# A nanobody against ribosomal protein bL21

The starting design was a 120-residue nanobody, modelled with its CDR2 and CDR3 loops and part of its framework against the target, large ribosomal subunit protein bL21 from a Candidatus Kuenenbacteria bacterium. All the structures and binding changes here were computed, and none was measured. Residues are numbered sequentially along each chain, not by an antibody scheme.

Target sequence: MSKIAVVRTGGKQYVVKEKDTIKAEKLNLNVGDKLDLEVLMLGEEDGSKVEVGQPVLSTKSKAKVVEQGRAKKIRVVHYKNKTRQHKVYGHRQPFTKLEIESLG

Starting nanobody: QVQLVETGGGLVQAGGSLRLSCAASGNISNLALMGWFRQAPGKQRELVAAIFSYGALIYADSVKGRFTISRDNTKGSVYLQMNSLKPEDTAVYYCAAVVRDPSGRNRIYWGRGTQVTVSS

The two are predicted to dock like this:
Amino acid sequence: MSKIAVVRTGGKQYVVKEKDTIKAEKLNLNVGDKLDLEVLMLGEEDGSKVEVGQPVLSTKSKAKVVEQGRAKKIRVVHYKNKTRQHKVYGHRQPFTKLEIESLG
Amino acid sequence: QVQLVETGGGLVQAGGSLRLSCAASGNISNLALMGWFRQAPGKQRELVAAIFSYGALIYADSVKGRFTISRDNTKGSVYLQMNSLKPEDTAVYYCAAVVRDPSGRNRIYWGRGTQVTVSS
Repeated sequence: MSKIAVVRTGGKQYVVKEKDTIKAEKLNLNVGDKLDLEVLMLGEEDGSKVEVGQPVLSTKSKAKVVEQGRAKKIRVVHYKNKTRQHKVYGHRQPFTKLEIESLG
Repeated sequence: QVQLVETGGGLVQAGGSLRLSCAASGNISNLALMGWFRQAPGKQRELVAAIFSYGALIYADSVKGRFTISRDNTKGSVYLQMNSLKPEDTAVYYCAAVVRDPSGRNRIYWGRGTQVTVSS
């Protein structure tokens, strides 16, 4: 039976299995670096054998940085004053892609 | 004991919307998590969305941006608003609740499921 976990990094939660990748808020790490992620829930993929923390479990998930990058361009509109002057900026949110090596 | 009853399933055209409801009754005083799983024909049951007792939300990647889970704390009910439905969302949707017993062990309870069918 396959295991799943809910992990937390950068204030966000991700449902993962071993070998999954996630795009997280940028971390100041190098590609190849490893880190621990908080685990909020462990269980089987089908929902059996669930263990839920309050809010975190004592075990940690292991992950590896596989990419440092920026998301695709999004349109950002800023209004200045009530004269309807505005700028449209191209914004690409930085991210760190992580591969999950173990769930906990 | 905990009973979970799902409502709101049915047949809908692709691109349409449905809202699922789950009413919980029984001993839910130490609820850790409520959520939705689904099982498509020939596939394993999978997590769709859940809300932790402390308010954190999780979604499967396949439904992010289209589905929204919410909870009515006064009624012990959880809802799944499903927008922009695709034929791939066709499945039986099960409500689940995780409750801690007095010893601290987690127990999961399941509803009977409600069918969602998305036609192309």

At the centre, the nanobody's Phe52 lay against a hydrophobic patch made of the target's Val6, Leu40, Met41 and Val52. In CDR3, Arg100 and Asn106 hydrogen-bonded to the backbone of a target loop, at Val52 and, for Arg100, also Gly53. Framework residues Phe37, Gln44, Arg45 and Trp110 covered the target's stretch from Glu45 to Gly47. Each change was made on the running best, initially this design.

## L33A

We began in CDR1, where Leu33 only grazed the target's Met41. Alanine here was predicted to impair binding. It made no lasting contact, and the nanobody's Gln44 also lost touch with the target's Asp46. Leucine may have been helping to cover the edge of the hydrophobic patch.

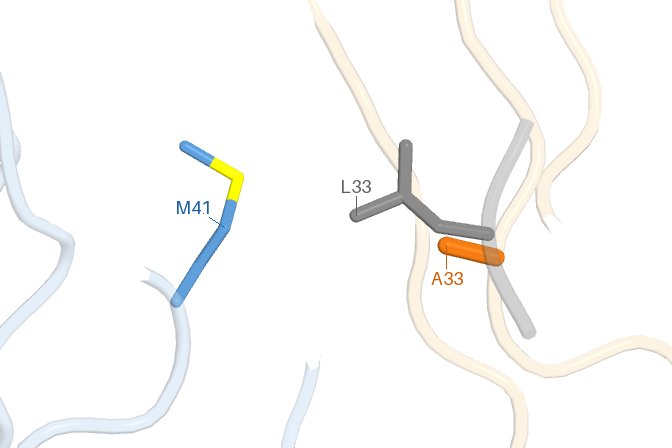
L33A beside the target's Met41, with the old side chain in gray, the new one in orange and target residues in blue. Dashes in these pictures mark polar contacts in a single prediction; a bond that most other predictions lack is treated as absent in the text.

## L33V

The next design replaced the same leucine, with its light touch on Met41, by valine. Predicted affinity fell. Val33 met the target's Val52, but the nanobody's Ala32 lost its own contact there, so the shorter, branched side chain seems to have traded one contact for another.

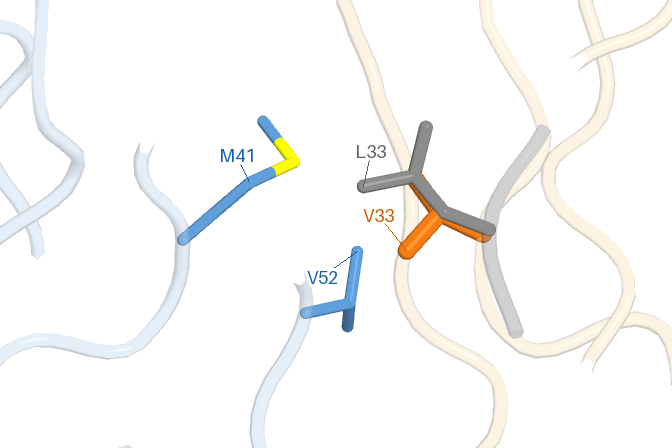
L33V with the target's Met41 and Val52.

## Y54S

In CDR2, Tyr54 rested on the target's Pro55 and hydrogen-bonded to its backbone. Serine was predicted to destabilize the complex severely. The design could not be placed reliably on the target. Perhaps serine gave up the ring's contacts and offered nothing in exchange.

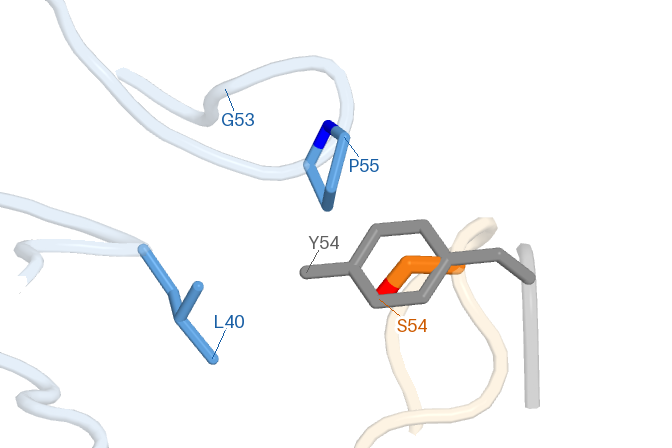
Y54S laid onto the earlier design's pose, near the target's Leu40, Gly53 and Pro55.

## A32I

Ala32 of CDR1 sat against the target's Val52. With isoleucine in its place, the design came out far behind in the prediction. Its position on the target was uncertain. A plausible reading is that a spot suited to a methyl group had no room for a bulky branch.

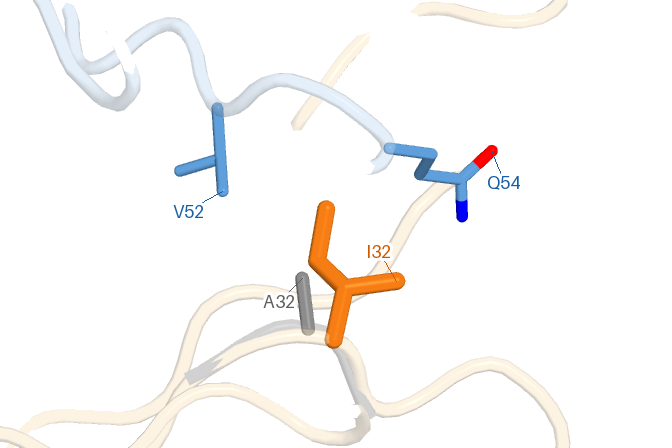
A32I with the target's Val52 and Gln54.

## F52L

The nanobody's Phe52 spanned the target's Val6, Leu40, Met41 and Val52. Changing it to leucine was expected to reduce affinity sharply. Of those partners, only Leu40 remained. The nanobody's Leu33 picked up the target's Val52, but Ile58 lost Val15 and Asn106 lost its hydrogen bond. Leucine was still hydrophobic, but probably lacked the breadth to bridge the patch.

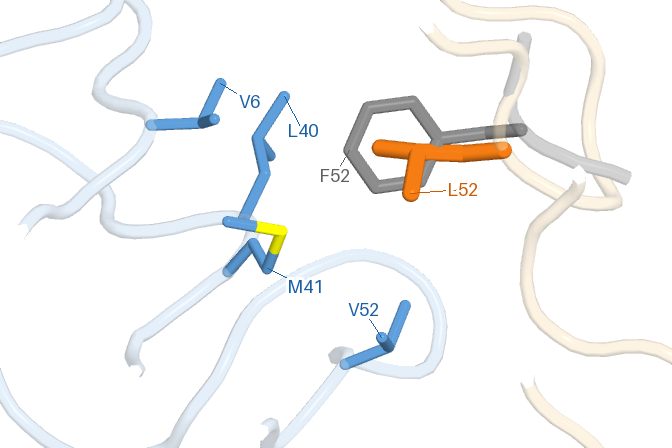
F52L with the target's Val6, Leu40, Met41 and Val52.

## L57T

Leu57 in CDR2 just brushed the target's Gln13. Threonine there was predicted to impair binding. It touched Gln13 just as lightly, while the distant contact between the nanobody's Gln44 and the target's Asp46 disappeared. The local contacts did not explain the result.

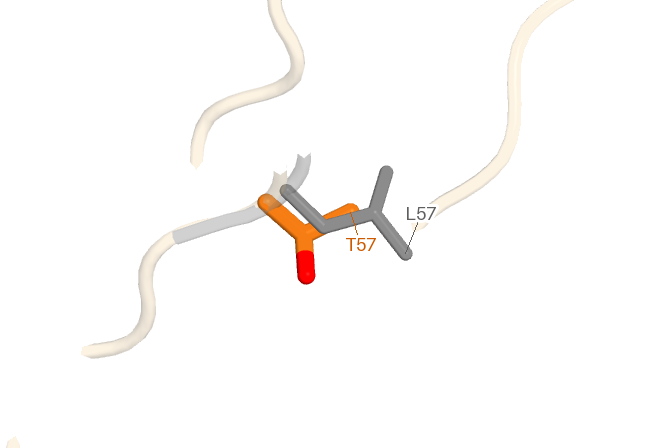
L57T, with no target residue close enough to be drawn.

## F52V

We returned to Phe52, still covering the hydrophobic patch, and shortened it to valine. Predicted affinity fell steeply. No dependable binding arrangement emerged, which fitted the idea that the ring anchored the interface.

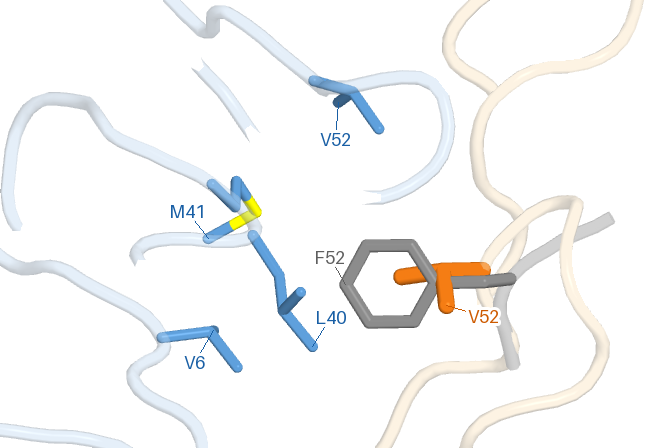
F52V laid onto the earlier design's pose, with the target's Val6, Leu40, Met41 and Val52.

## Y54D

Here Tyr54, with its packing and hydrogen bond at the target's Pro55, became aspartate. This change was predicted to stabilize the complex, and the design became the running best.

Asp54 made only glancing contact with the target's Pro55 and Arg8. Since serine had fared so poorly, small size alone was an unlikely explanation. Attraction between the negative aspartate and the positive Arg8 could account for the difference, although no salt bridge was established.

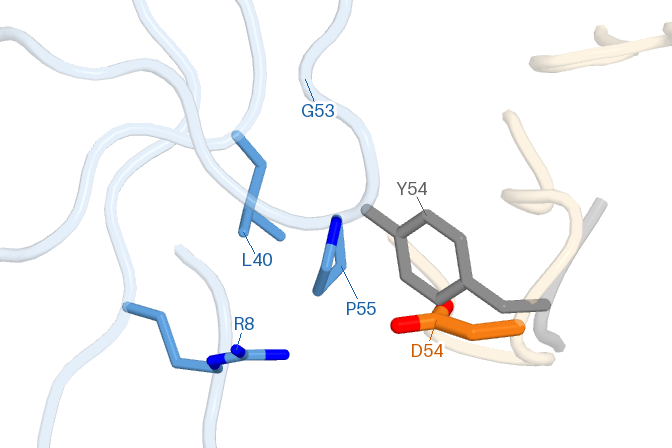
Y54D with the target's Arg8, Leu40, Gly53 and Pro55.

## F52V with Asp54 in place

On the new running best, Phe52 held the same hydrophobic partners and was again changed to valine. The design came out behind in the prediction. Valine merely skimmed the target's Val52. Asp54 settled against Pro55, but the nanobody's Ile58 lost the target's Gln13 and Val15. Once again, a smaller side chain apparently left the patch poorly covered.

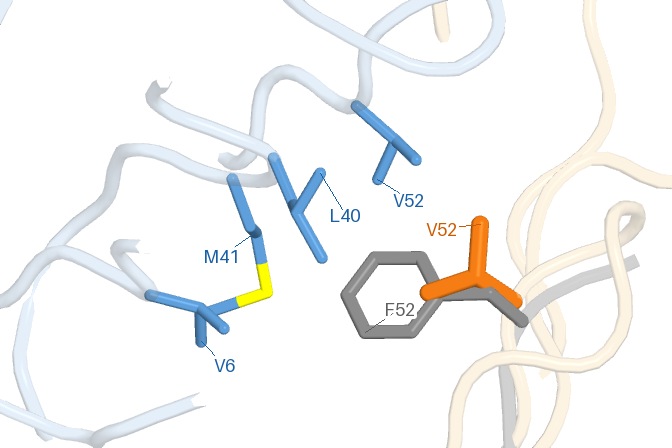
F52V in the Y54D design, with the target's Val6, Leu40, Met41 and Val52.

## Y59R

The nanobody's Tyr59 had only a marginal contact with the target's Val15. Arginine was expected to reduce affinity. It found no stable partner on the target. A flexible, charged side chain may have been a poor match beside valine, though such slight contact explained little.

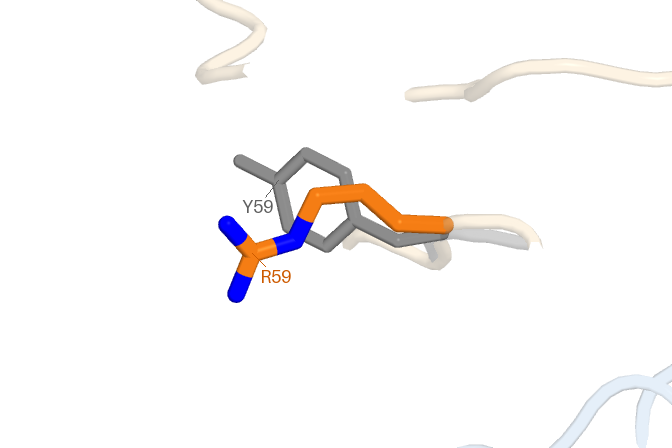
Y59R, with no target residue close enough to be drawn.

## N106D

In CDR3, Asn106 lay against the target's Glu51 and Val52 and hydrogen-bonded to the Val52 backbone. With aspartate, predicted affinity dropped a long way. The hydrogen bond survived, but the packing did not. Because the two side chains are nearly the same shape, the likely cause was a negative charge placed beside the negative Glu51.

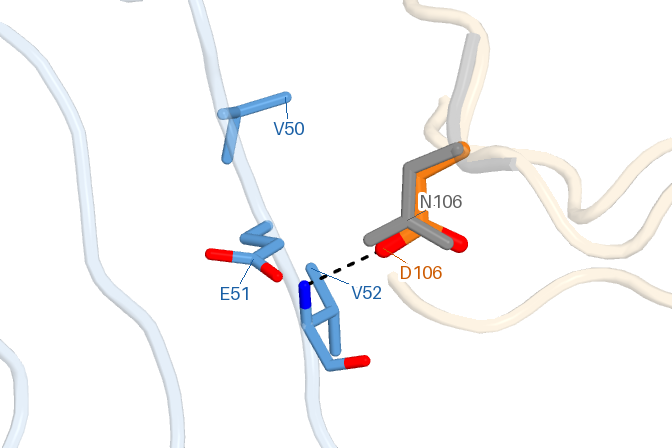
N106D with the target's Val50, Glu51 and Val52.

## N106P

The same asparagine, bonded to the target's Val52 and lying beside Glu51, was then changed to proline. This was predicted to destabilize the complex greatly. The model gave no trustworthy placement. Proline cannot donate a hydrogen bond and restricts the backbone, and either property could have upset the fit of CDR3.

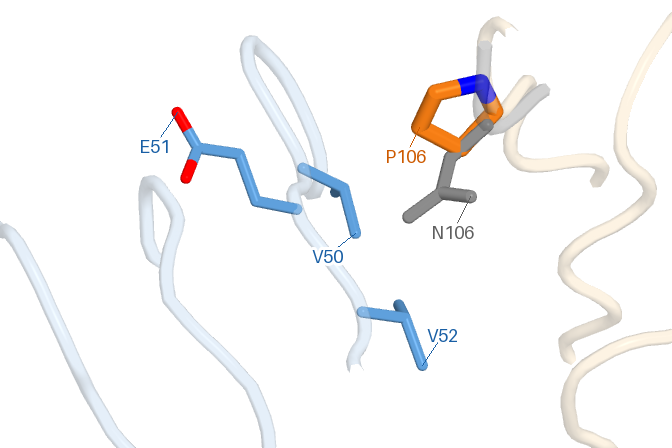
N106P with the target's Val50, Glu51 and Val52.

## I108T

Further along CDR3, Ile108 lightly touched the target's Gly47 and Val50. Threonine was predicted to improve binding, so I108T joined Y54D in the running best.

Thr108 kept only a faint contact with Val50, and the nanobody's Asn106 stopped packing against the target's Val52. The contacts therefore offered no clear reason. Possibly a smaller, polar residue suited this rim better than a hydrophobic one with little to bury.

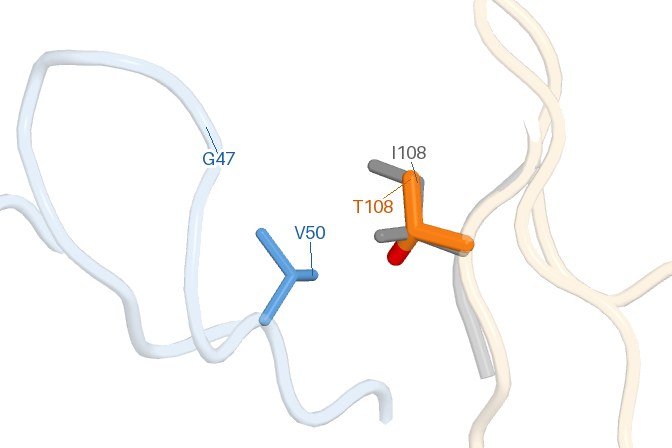
I108T with the target's Gly47 and Val50.

## L33W

By now the nanobody's Leu33 rested on the target's Val52. Enlarging it to tryptophan was expected to reduce affinity. Trp33 reached both Met41 and Val52, so extra contact did not mean a better prediction. With alanine and valine also behind, leucine seemed to have a size and shape suited to this spot.

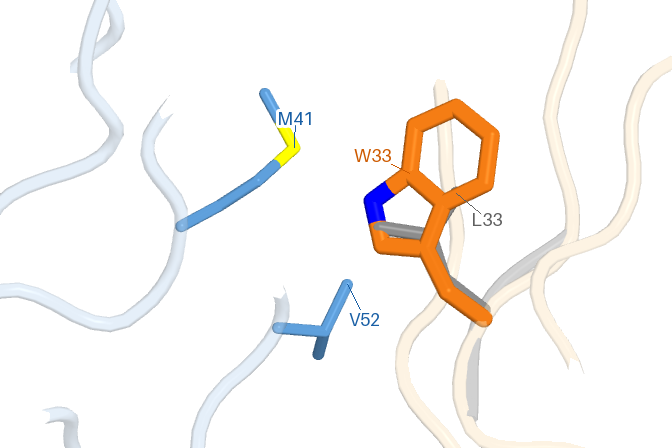
L33W with the target's Met41 and Val52.

## I58A

Ile58 in CDR2 lay across the target's Val6, Gln13 and Val15. When it was trimmed to alanine, predicted affinity rose, and the change was carried forward.

Ala58 kept only Val6. However, the backbone of the nanobody's Leu57 gained a hydrogen bond to the target's Gln13, and Leu33 gained contact with Met41. Removing bulk probably let CDR2 settle closer to the target's strand, so that neighbouring residues more than repaid the loss.

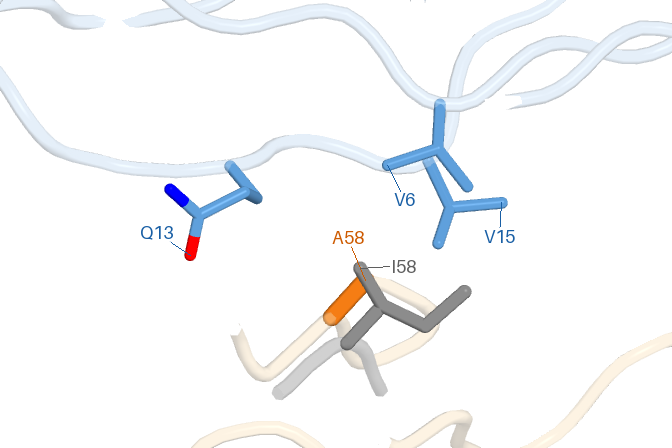
I58A with the target's Val6, Gln13 and Val15.

## G104K

Gly104 in CDR3 had no persistent contact with the target. Lysine left predicted affinity about the same, and the running best stood. Lys104 found no partner either, suggesting that it faced solvent. The nanobody's Arg100 lost its hydrogen bond to the target's Val52, with no evident net cost.

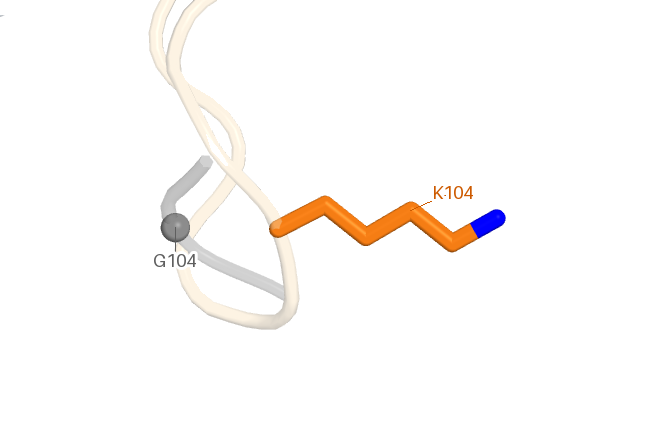
G104K with the old binder laid onto the new pose and no target residue close enough to be drawn.

## What this target wants from a binder

The best design overall carried Y54D, I108T and I58A. It came out far ahead of the start in the prediction, with a confidently modelled interface.

Final nanobody: QVQLVETGGGLVQAGGSLRLSCAASGNISNLALMGWFRQAPGKQRELVAAIFSDGALAYADSVKGRFTISRDNTKGSVYLQMNSLKPEDTAVYYCAAVVRDPSGRNRTYWGRGTQVTVSS

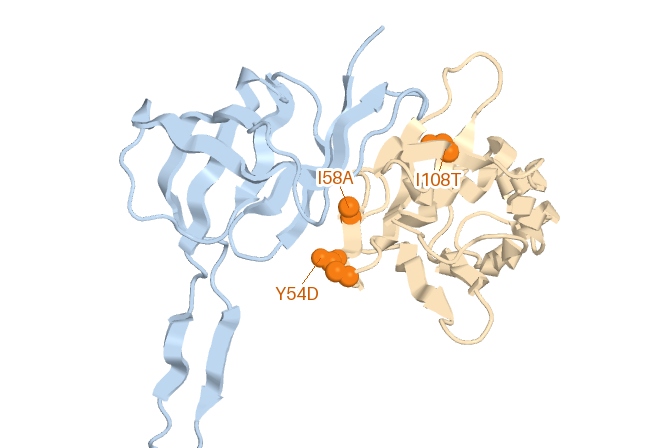
The whole final complex, with the target in pale blue, the nanobody in pale orange and the side chains that differ from the start as orange spheres.

The predictions favored a broad aromatic side chain at nanobody position 52, covering the target's Val6, Leu40, Met41 and Val52. Around it they preferred a small alanine at 32, leucine at 33 and alanine at 58, the last probably making room for the backbone at 57 to bond to the target's Gln13. Leu57 and Tyr59 were better left unchanged.

At the polar edges, they favored aspartate at 54, near the target's Arg8, a neutral asparagine at 106, near its Glu51, and threonine at 108. Position 104 tolerated lysine. The best design also retained Arg100's hydrogen bonds to the target's backbone and the framework contacts with Asp46 and Gly47, although those nanobody residues were never varied.

The changes most strongly disfavored were a smaller side chain at 52, added bulk at 32, serine at 54, and a negative charge or proline at 106. Overall, the predictions favored keeping the central ring and tuning the size and charge of the residues around it.